Client: What surface of the target does this antibody Fv cover?

Consultant: It covers mostly loops, with some strand and a little helix, on a DUF1540 domain-containing protein from Cellulosilyticum. All structures and binding outcomes here are computed, with no measurements behind them.

Client: The target sequence is: MPQLRCSAQNCAHNSEQCCCRGEIKVAGNEAQHSENTFCSNFYEDQGGARNAVSQEPTVQMNVGCEATNCTHNNNCNCAADSIDVSGYNACNCDDTCCSSFYPK

The starting antibody, numbered sequentially along each chain, is: VH: QVQLVQSGAEVKKPGASVKVSCKASGYTLTSYASVWVRQAPGQGLEWMGDLIHVVNYAFYSENFKGRVTMTRDTSTSTVYMELSSLRSEDTAVYYCARGDGKHGGMDHWGQGTLVTVSS VL: DIQMTQSPSSLSASVGDRVTITCQASQDIRKELSWYQQKPGKAPKLLIYYANSLQDGVPSRFSGSGSGQDYTLTISSLQPEDFATYYCLQHFNTPYTFGQGTKLEIK

Here is the predicted structure of the unmutated complex.
């Protein structure tokens, strides 16, 4: 399970660069670069309710990954030791990406 | 007011270890990251790693991962960086800094700690 | 590792001049870049975060711009206190890396 750092501070699941979900999914099955990927679980925090399925941020994360061209992809799961997801001031999923994407 | 006060200069022999302290005041540690950056004499800046306090986990630069340990004592609001197996090229000023949890910028810095490694 | 290349390595300029310093990343870093000022014997000081956001307490003559791989720090009217070395830092992916620095001298 990767150690996740996430800069998408506008995400309702984000707390101090950590994610309050037990798992995330990185999309981008035809990705050739980081910018072709995104976190499909991003949800913009508009001052409303937070995700009720997680109570504390965690570093360890189950990361599903559709980007099969990534060297870290193992059966649609991320096998990296750690990953970064970027998305400062993201308004939707497409404003995020997996910064640790590395092409085969 | 935010302050980061580091321990004093140290002189070490090759193969030794050094532990630099950084006392934080004026903010809640668990709302920020602690970052360690070094600068060799006359050289640029080098990121060593971040300690994310909310999860008590450190992300290390691969250049240092085998030799660097970052810890904290929340009761004294003090963070530590320990560098082992010192070499002459580890001679540098070591800075602690506060990393903003929202944008990642290092908005407050300690005064720096000179570590000199010489035979 | 993402390489950050600053240009120029050094420059001299007069008080009142407009100065630009560039930073080029070896790959797209999605504006995950900050700019720092360091005076001799002092710790660095944050000027700009997220490529173009001005840090509180920093004079408005400092500005940042750019996207993708190419980023610029601008000082619109150089002041005597701006003599320093300037660094960019990418925090898009580990290891986070600084540019080599740009030394600014004021005549």
């Amino acid at each position: 399970m990767p150690q996740l750092r996430c800069s998408a501070q506008n995400c309702a699941h984000n707390s101090e660069q950590c994610c309050c979900r037990g798992e995330i999914k990185v999309a981008g099955n035809e990705a050739q670069h980081s910018e072709n990927t995104f976190c499909s679980n991003f949800y913009e925090d508009q001052g409303g309710a937070r995700n009720a399925v997680s109570q504390e941020p965690t570093v360890q994360m189950n990361v599903g990954c559709e980007a099969t061209n990534c060297t870290h992809n193992n059966n649609c799961n991320c096998a990296a030791d750690s990953i970064d997801v970027s998305g400062y001031n993201a308004c939707n999923c497409d404003d995020t990406c997996c910064s640790s994407f590395y092409p085969k | 007011q935010v302050q980061l006060v580091q321990s004093g200069a140290e002189v070490k022999k090759p193969g030794a270890s050094v532990k630099v302290s950084c006392k934080a005041s004026g903010y809640t540690l668990t709302s920020y990251a602690s970052v360690w950056v070094r600068q060799a004499p006359g050289q640029g800046l080098e990121w060593m790693g971040d300690l994310i306090h909310v999860v008590n986990y450190a992300f290390y630069s691969e250049n240092f991962k085998g030799r660097v340990t970052m810890t904290r004592d929340t009761s004294t609001s003090t963070v530590y960086m320990e560098l082992s197996s010192l070499r002459s090229e580890d001679t540098a000023v070591y800075y602690c800094a506060r990393g903003d949890g929202k944008h990642g910028g290092m908005d407050h810095w300690g005064q720096g700690t000179l570590v000199t490694v010489s035979s | 590792d993402i390489q950050m290349t600053q240009s120029p390595s050094s420059l001299s300029a007069s008080v009142g001049d407009r100065v630009t310093i560039t930073c080029q990343a070896s790959q797209d870093i999605r504006k995950e870049l900050s700019w720092y000022q360091q005076k001799p014997g002092k710790a660095p000081k944050l000027l700009i975060y997220y490529a173009n956001s001005l840090q509180d307490g920093v004079p408005s003559r400092f500005s940042g711009s750019g996207s993708g791989q190419d980023y610029t720090l601008t000082i619109s009217s150089l002041q005597p206190e701006d003599f320093a070395t300037y660094y960019c830092l990418q925090h898009f992916n580990t290891p986070y890396t600084f540019g080599q620095g740009t030394k600014l001298e004021i005549k």

Where do they meet?

Consultant: Heavy Asp50 forms a salt bridge with target Arg5, which also lies against heavy Phe59 and light Tyr96. Heavy Val55 covers target Cys18, Pro57 and Val59, while the light chain reaches target Asp84, Tyr88 and Ser99. Each round is compared with the reference, the best design so far.

Client: What comes of heavy threonine 30 to serine, serine 31 to asparagine, isoleucine 52 to aspartate and tyrosine 57 to tryptophan?

Consultant: Predicted affinity decreases sharply, and no reliable pose emerges. Heavy Asp52 may repel target Glu16, and tryptophan may fit poorly where heavy Tyr57 meets target Gln3 and Val59.

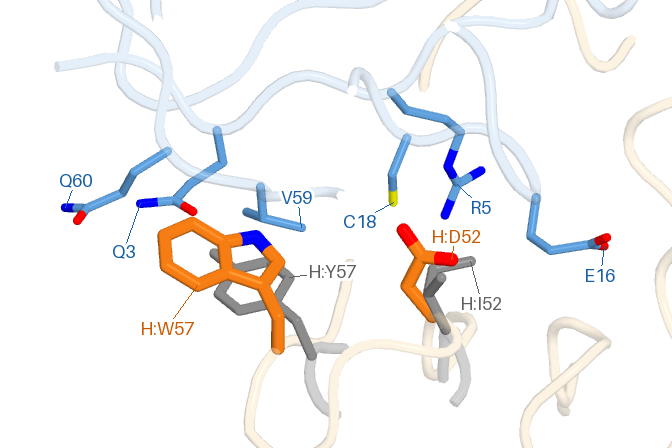
Heavy tyrosine 57 to tryptophan and isoleucine 52 to aspartate are overlaid on the reference pose near target Gln3 and Glu16, with old side chains gray, new ones orange and target residues blue. In every panel, a dashed line is a polar contact in that particular model; the text counts only contacts that most of the models share.

Client: And heavy aspartate 50 to glutamate, phenylalanine 59 to isoleucine and aspartate 100 to asparagine, with light tyrosine 96 to arginine?

Consultant: These are predicted to be very damaging. The new contacts are uncertain, but three swaps alter partners of target Arg5, and light Arg96 would put another positive charge beside it.

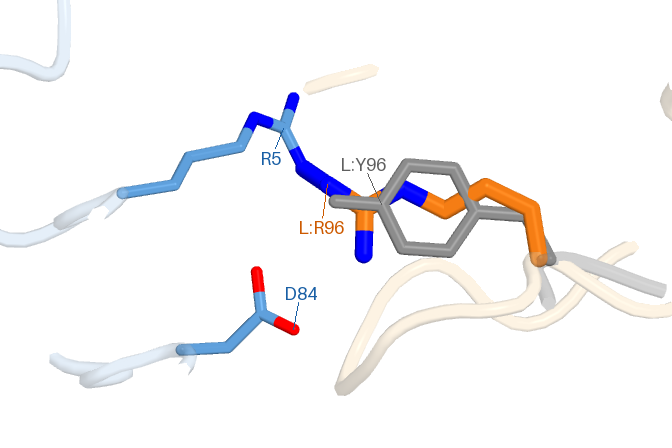
Light tyrosine 96 to arginine appears with target Arg5 and Asp84.

Client: How about heavy phenylalanine 59 to leucine, with light phenylalanine 92 to valine, asparagine 93 to tyrosine and tyrosine 96 to arginine?

Consultant: Predicted affinity falls steeply, leaving the placement unclear. Valine probably cannot span target Ser86, Cys97 and Ser99 as light Phe92 does, and light Asn93's hydrogen bond to target Ser100 is at risk.

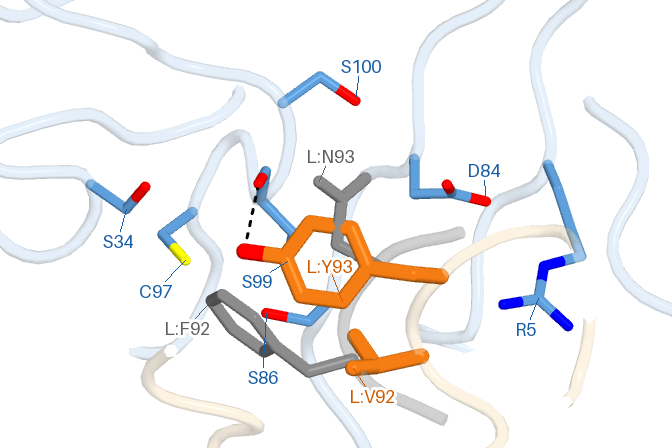
Light phenylalanine 92 to valine and asparagine 93 to tyrosine appear near target Ser99 and Ser100.

Client: What about heavy serine 31 to aspartate and aspartate 100 to asparagine, with light glutamate 32 to tyrosine and tyrosine 96 to phenylalanine?

Consultant: The set is predicted to be severely damaging, with no dependable pose. It replaces side chains that hydrogen-bond to target Ser7, Arg5 and Asp84, though no single swap can be blamed.

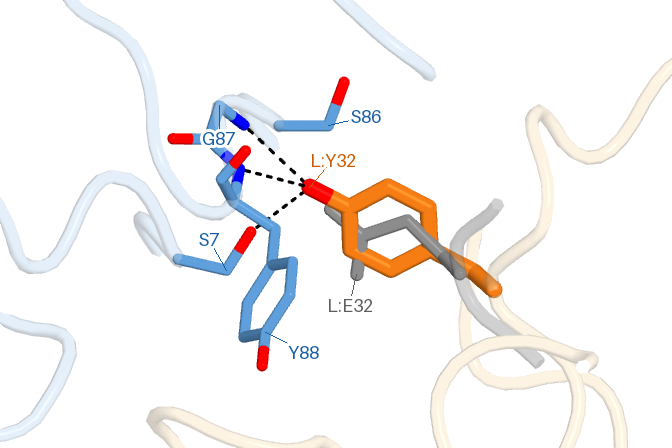
Light glutamate 32 to tyrosine is shown with target Ser7 and Tyr88.

Client: And heavy tyrosine 32 to methionine, aspartate 50 to glycine, isoleucine 52 to tyrosine and aspartate 100 to tyrosine?

Consultant: Predicted affinity decreases greatly. The geometry is unsettled, but glycine cannot supply the salt bridge to target Arg5, a plausible cost.

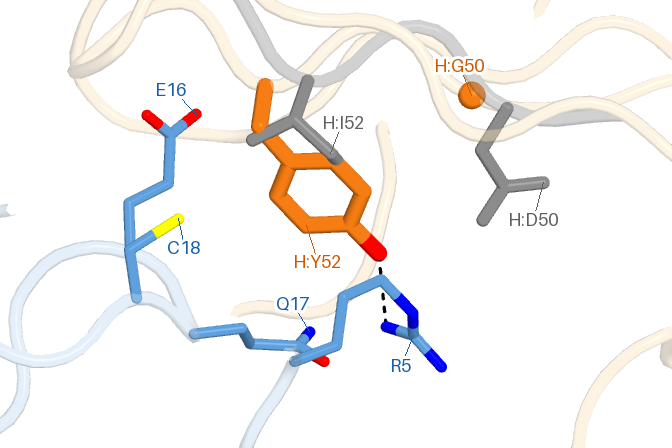
Heavy isoleucine 52 to tyrosine and aspartate 50 to glycine appear near target Arg5 and Cys18.

Client: What of heavy serine 31 to valine and tyrosine 57 to leucine, with light phenylalanine 92 to leucine and tyrosine 96 to arginine?

Consultant: A large loss is predicted, without a trustworthy pose. Three aromatic rings leave the interface, probably thinning the packing, and light Arg96 may repel target Arg5.

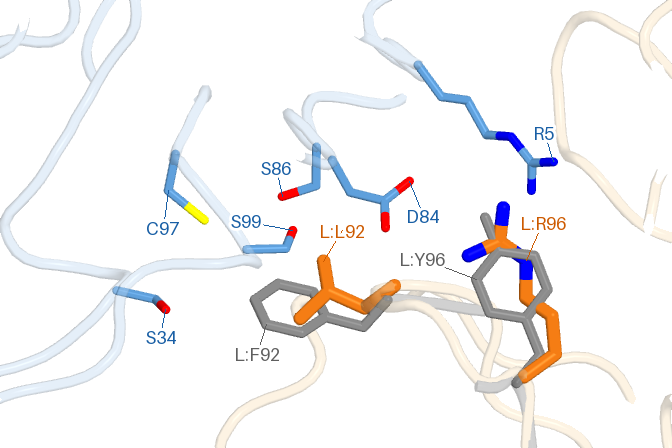
Light phenylalanine 92 to leucine and tyrosine 96 to arginine are overlaid on the reference pose near target Cys97 and Arg5.

Client: How do heavy tyrosine 57 to lysine and light phenylalanine 92 to tyrosine fare?

Consultant: They are predicted to be tolerated, without gain, so the starting design remains the reference. Heavy Lys57 keeps target Val59 but loses Gln3, which instead hydrogen-bonds to heavy Ala58's backbone. Light Tyr92 retains most of the old ring's contacts, while light Tyr96 loses its hydrogen bond to target Arg5.

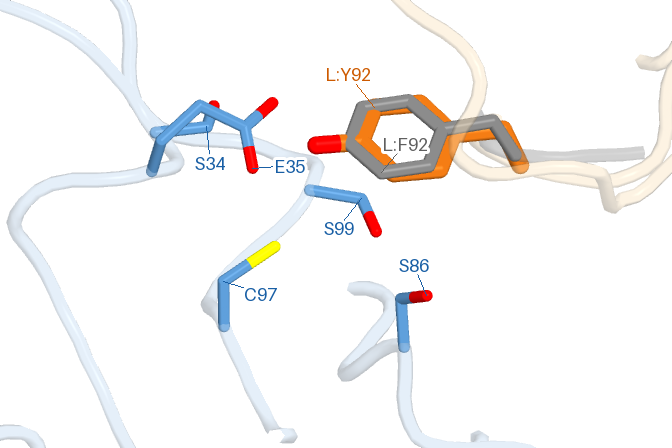
Light phenylalanine 92 to tyrosine is shown with target Ser86, Cys97 and Ser99.

Client: And heavy glycine 101 to isoleucine with lysine 102 to tyrosine?

Consultant: This pair is predicted to be highly damaging, and its pose is unreliable. Isoleucine may suit polar target Glu16 and Gln17 poorly, or heavy Lys102's contact with target Gln9 may be missed.

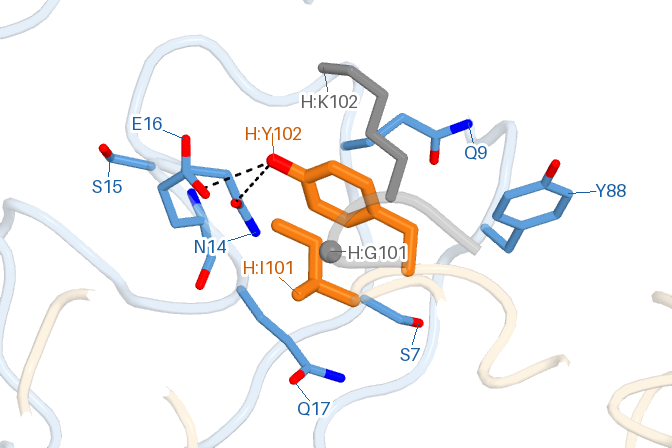
Heavy glycine 101 to isoleucine and lysine 102 to tyrosine appear near target Gln9, Glu16 and Gln17.

Client: What about heavy serine 31 to lysine and glycine 101 to threonine?

Consultant: Predicted affinity increases, and both swaps enter the reference. Where glycine only grazes target Glu16 and Gln17, heavy Thr101 rests against both and hydrogen-bonds to Glu16, as a small hydroxyl-bearing side chain can. Heavy Lys31, like the serine, hardly reaches target Glu16, although its opposite charge may help.

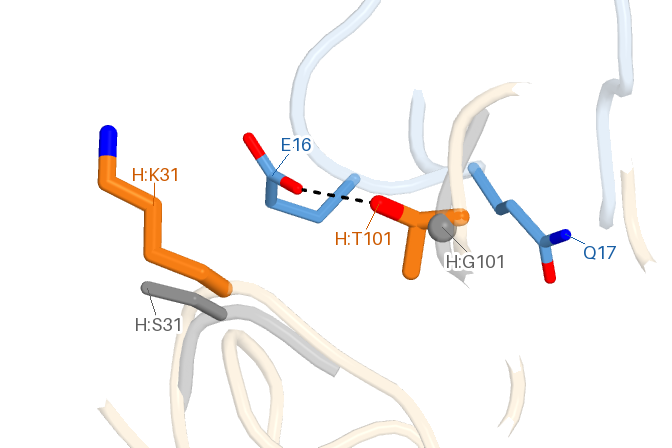
Heavy glycine 101 to threonine and serine 31 to lysine appear with target Glu16 and Gln17.

Client: And heavy glycine 104 to serine, with light phenylalanine 92 to tyrosine, asparagine 93 to tyrosine and tyrosine 96 to aspartate?

Consultant: Predicted affinity drops far below the reference. No clear pose results, but light Asp96 would remove the ring against target Arg5 and might repel target Asp84.

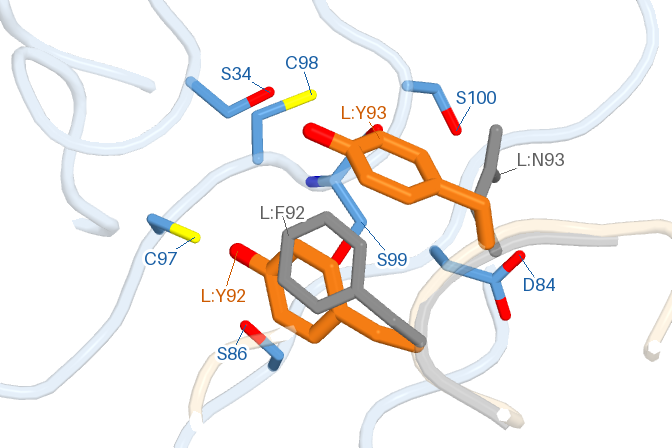
Light phenylalanine 92 to tyrosine and asparagine 93 to tyrosine are overlaid on the reference pose near target Ser99 and Ser100.

Client: What follows from heavy phenylalanine 59 to tryptophan, with light tyrosine 50 to glutamine, threonine 94 to arginine and tyrosine 96 to asparagine?

Consultant: They are predicted to be very damaging, with uncertain placement. Target Tyr88 and Arg5 each lose an aromatic partner, and tryptophan may crowd target Gln3.

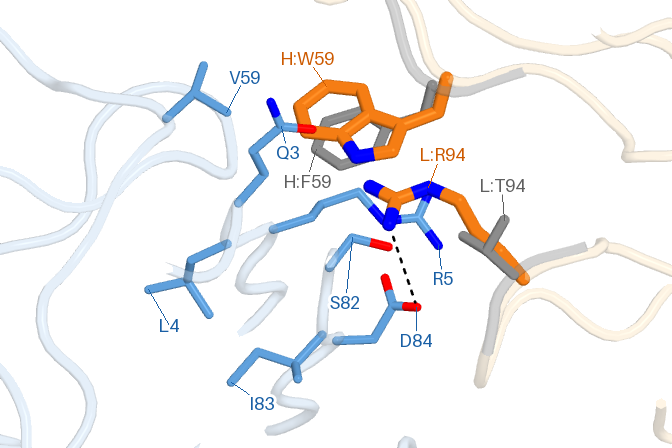
Heavy phenylalanine 59 to tryptophan and light threonine 94 to arginine appear near target Gln3, Arg5 and Asp84.

Client: How about heavy tyrosine 57 to lysine with light asparagine 93 to arginine?

Consultant: Predicted affinity decreases. Heavy Lys57 gives up target Gln3, and light Arg93 touches target Ser99 and Ser100 without the asparagine's hydrogen bond. The lysine's earlier neutral pairing suggests that this bond matters, but does not prove it.

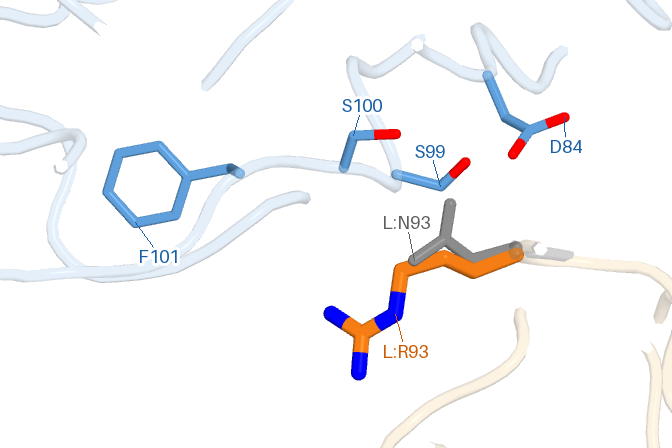
Light asparagine 93 to arginine is shown with target Ser99 and Ser100.

Client: And heavy glycine 104 to threonine, with light tyrosine 50 to tryptophan, threonine 94 to isoleucine and tyrosine 96 to arginine?

Consultant: The predicted decrease in affinity is large. Without a credible pose, repulsion between light Arg96 and target Arg5 is only a candidate cause, as is crowding around target Tyr88.

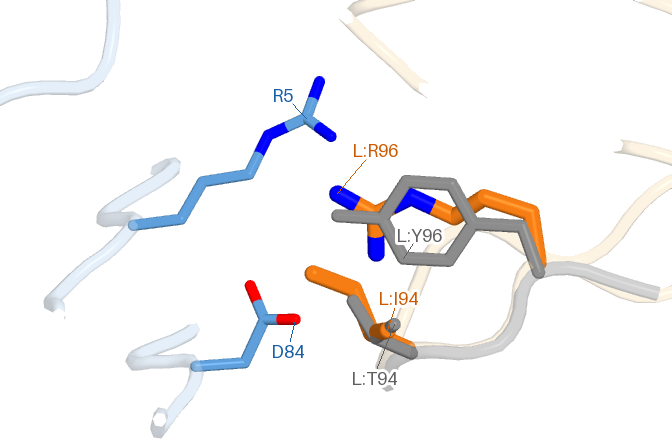
Light tyrosine 96 to arginine and threonine 94 to isoleucine appear with target Arg5 and Asp84.

Client: What of heavy aspartate 50 to tyrosine, isoleucine 52 to glutamate and threonine 101 to alanine, with light glutamate 32 to threonine?

Consultant: This round is predicted to be severely damaging. Its contacts are unresolved, but tyrosine cannot keep the salt bridge to target Arg5, nor alanine the side-chain hydrogen bond to target Glu16.

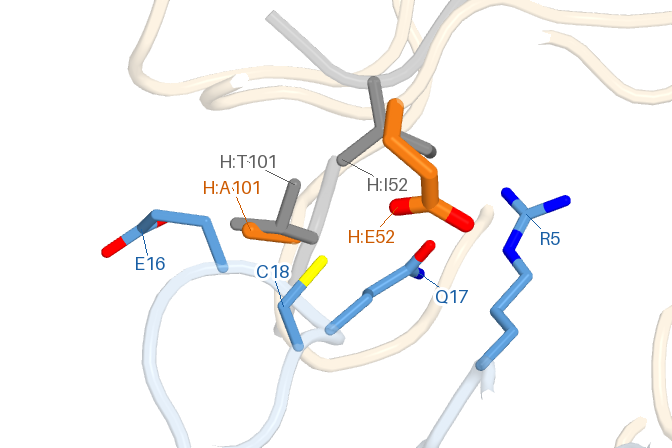
Heavy isoleucine 52 to glutamate and threonine 101 to alanine are overlaid on the reference pose near target Glu16 and Gln17.

Client: And heavy aspartate 50 to serine and valine 54 to threonine, with light glutamine 27 to arginine and phenylalanine 92 to isoleucine?

Consultant: Predicted affinity decreases sharply, and the pose is doubtful. Likely costs are the missing charge opposite target Arg5 and the missing ring over target Cys97.

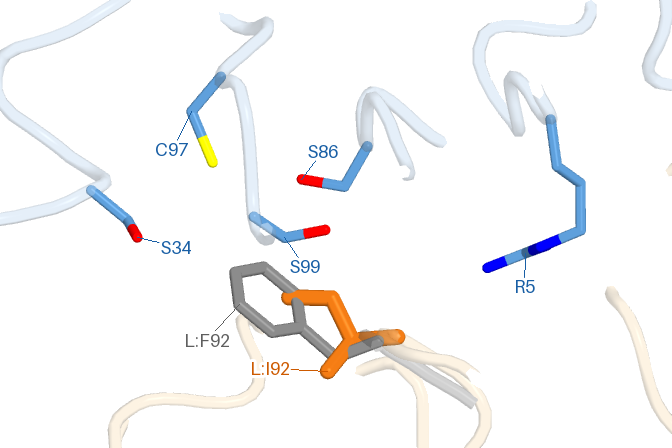
Light phenylalanine 92 to isoleucine is shown with target Ser86, Cys97 and Ser99.

Client: What about heavy histidine 103 to asparagine, with light aspartate 28 to tyrosine, histidine 91 to tyrosine and tyrosine 96 to phenylalanine?

Consultant: Together they are predicted to be advantageous, and all join the reference. Light Tyr28 lies against target Glu35, probably relieving repulsion between two acids. Light Tyr91, Arg30 and Glu32 gain contact with target Tyr88 as heavy Asn103 largely lets go. Light Phe96 still leans on target Arg5, so the set absorbs losing the tyrosine's hydrogen bonds, along with light Glu32's bond to target Ser7.

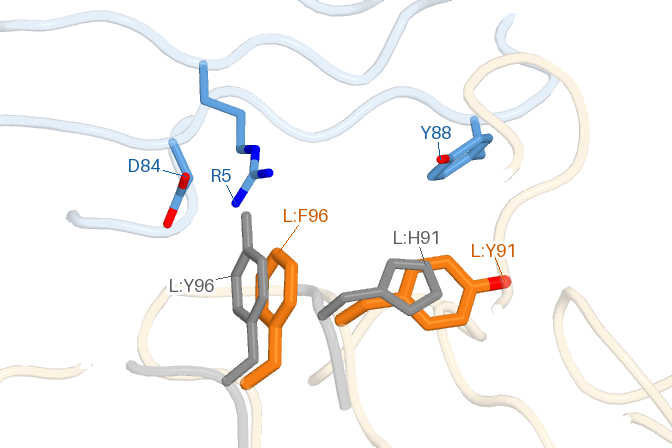
Light tyrosine 96 to phenylalanine and histidine 91 to tyrosine appear with target Arg5, Asp84 and Tyr88.

Client: And heavy alanine 33 to isoleucine, valine 54 to isoleucine and aspartate 100 to asparagine, with light phenylalanine 92 to tyrosine?

Consultant: Predicted affinity increases, making this the reference. Heavy Ile33 reaches target Gln17, unlike the shorter alanine, and light Tyr92 adds a hydrogen bond to target Ser34 while keeping the ring's packing. Heavy Ile54 and Asn100 retain their predecessors' contacts, and heavy Ile52 settles against target Cys18. No swap can take the credit alone.

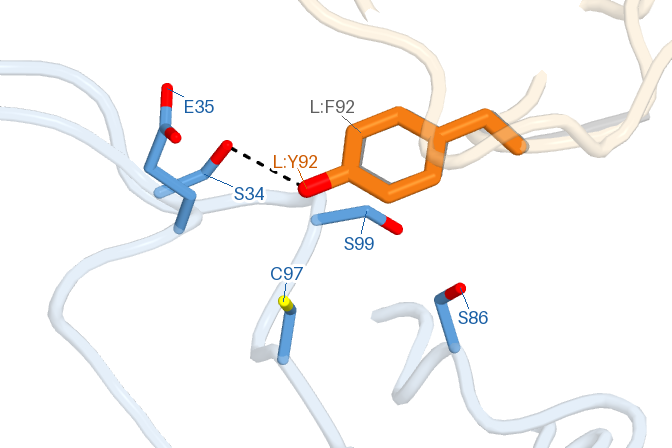
Light phenylalanine 92 to tyrosine is shown with target Ser34, Cys97 and Ser99.

Client: Which design is best overall?

Consultant: That reference, predicted to be far better than the start: VH: QVQLVQSGAEVKKPGASVKVSCKASGYTLTKYISVWVRQAPGQGLEWMGDLIHIVNYAFYSENFKGRVTMTRDTSTSTVYMELSSLRSEDTAVYYCARGNTKNGGMDHWGQGTLVTVSS VL: DIQMTQSPSSLSASVGDRVTITCQASQYIRKELSWYQQKPGKAPKLLIYYANSLQDGVPSRFSGSGSGQDYTLTISSLQPEDFATYYCLQYYNTPFTFGQGTKLEIK

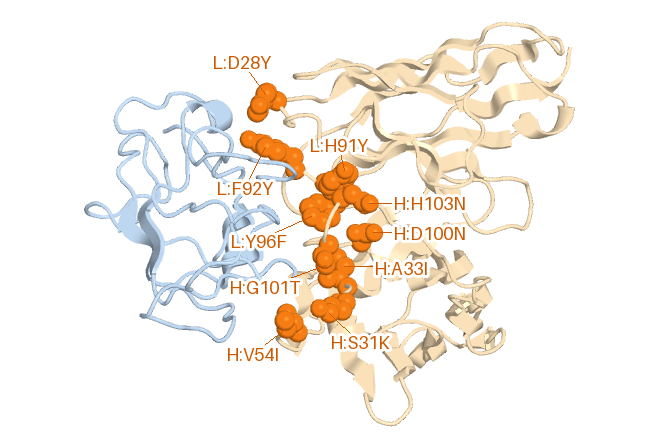
The whole complex shows the target pale blue, the binder pale orange and side chains changed from the start as orange spheres.

Client: What does this target want from a binder?

Consultant: The predictions favor surrounding target Arg5 with aspartate at heavy 50, phenylalanine at heavy 59 and phenylalanine or tyrosine at light 96. They favor tyrosines at light 50 and 91 against target Tyr88, a ring at light 92 over target Cys97, and hydrogen bonds from light Asn93 and Thr94. Branched hydrophobic residues suit heavy 33, 52, 54 and 55, while heavy Thr101 and Lys102 complement target Glu16.

They argue against replacing heavy Asp50, putting a charge at light 96 or an aliphatic residue at light 92, and placing acids near target Glu16 or Glu35. Because the swaps always come in groups, each preference remains an inference.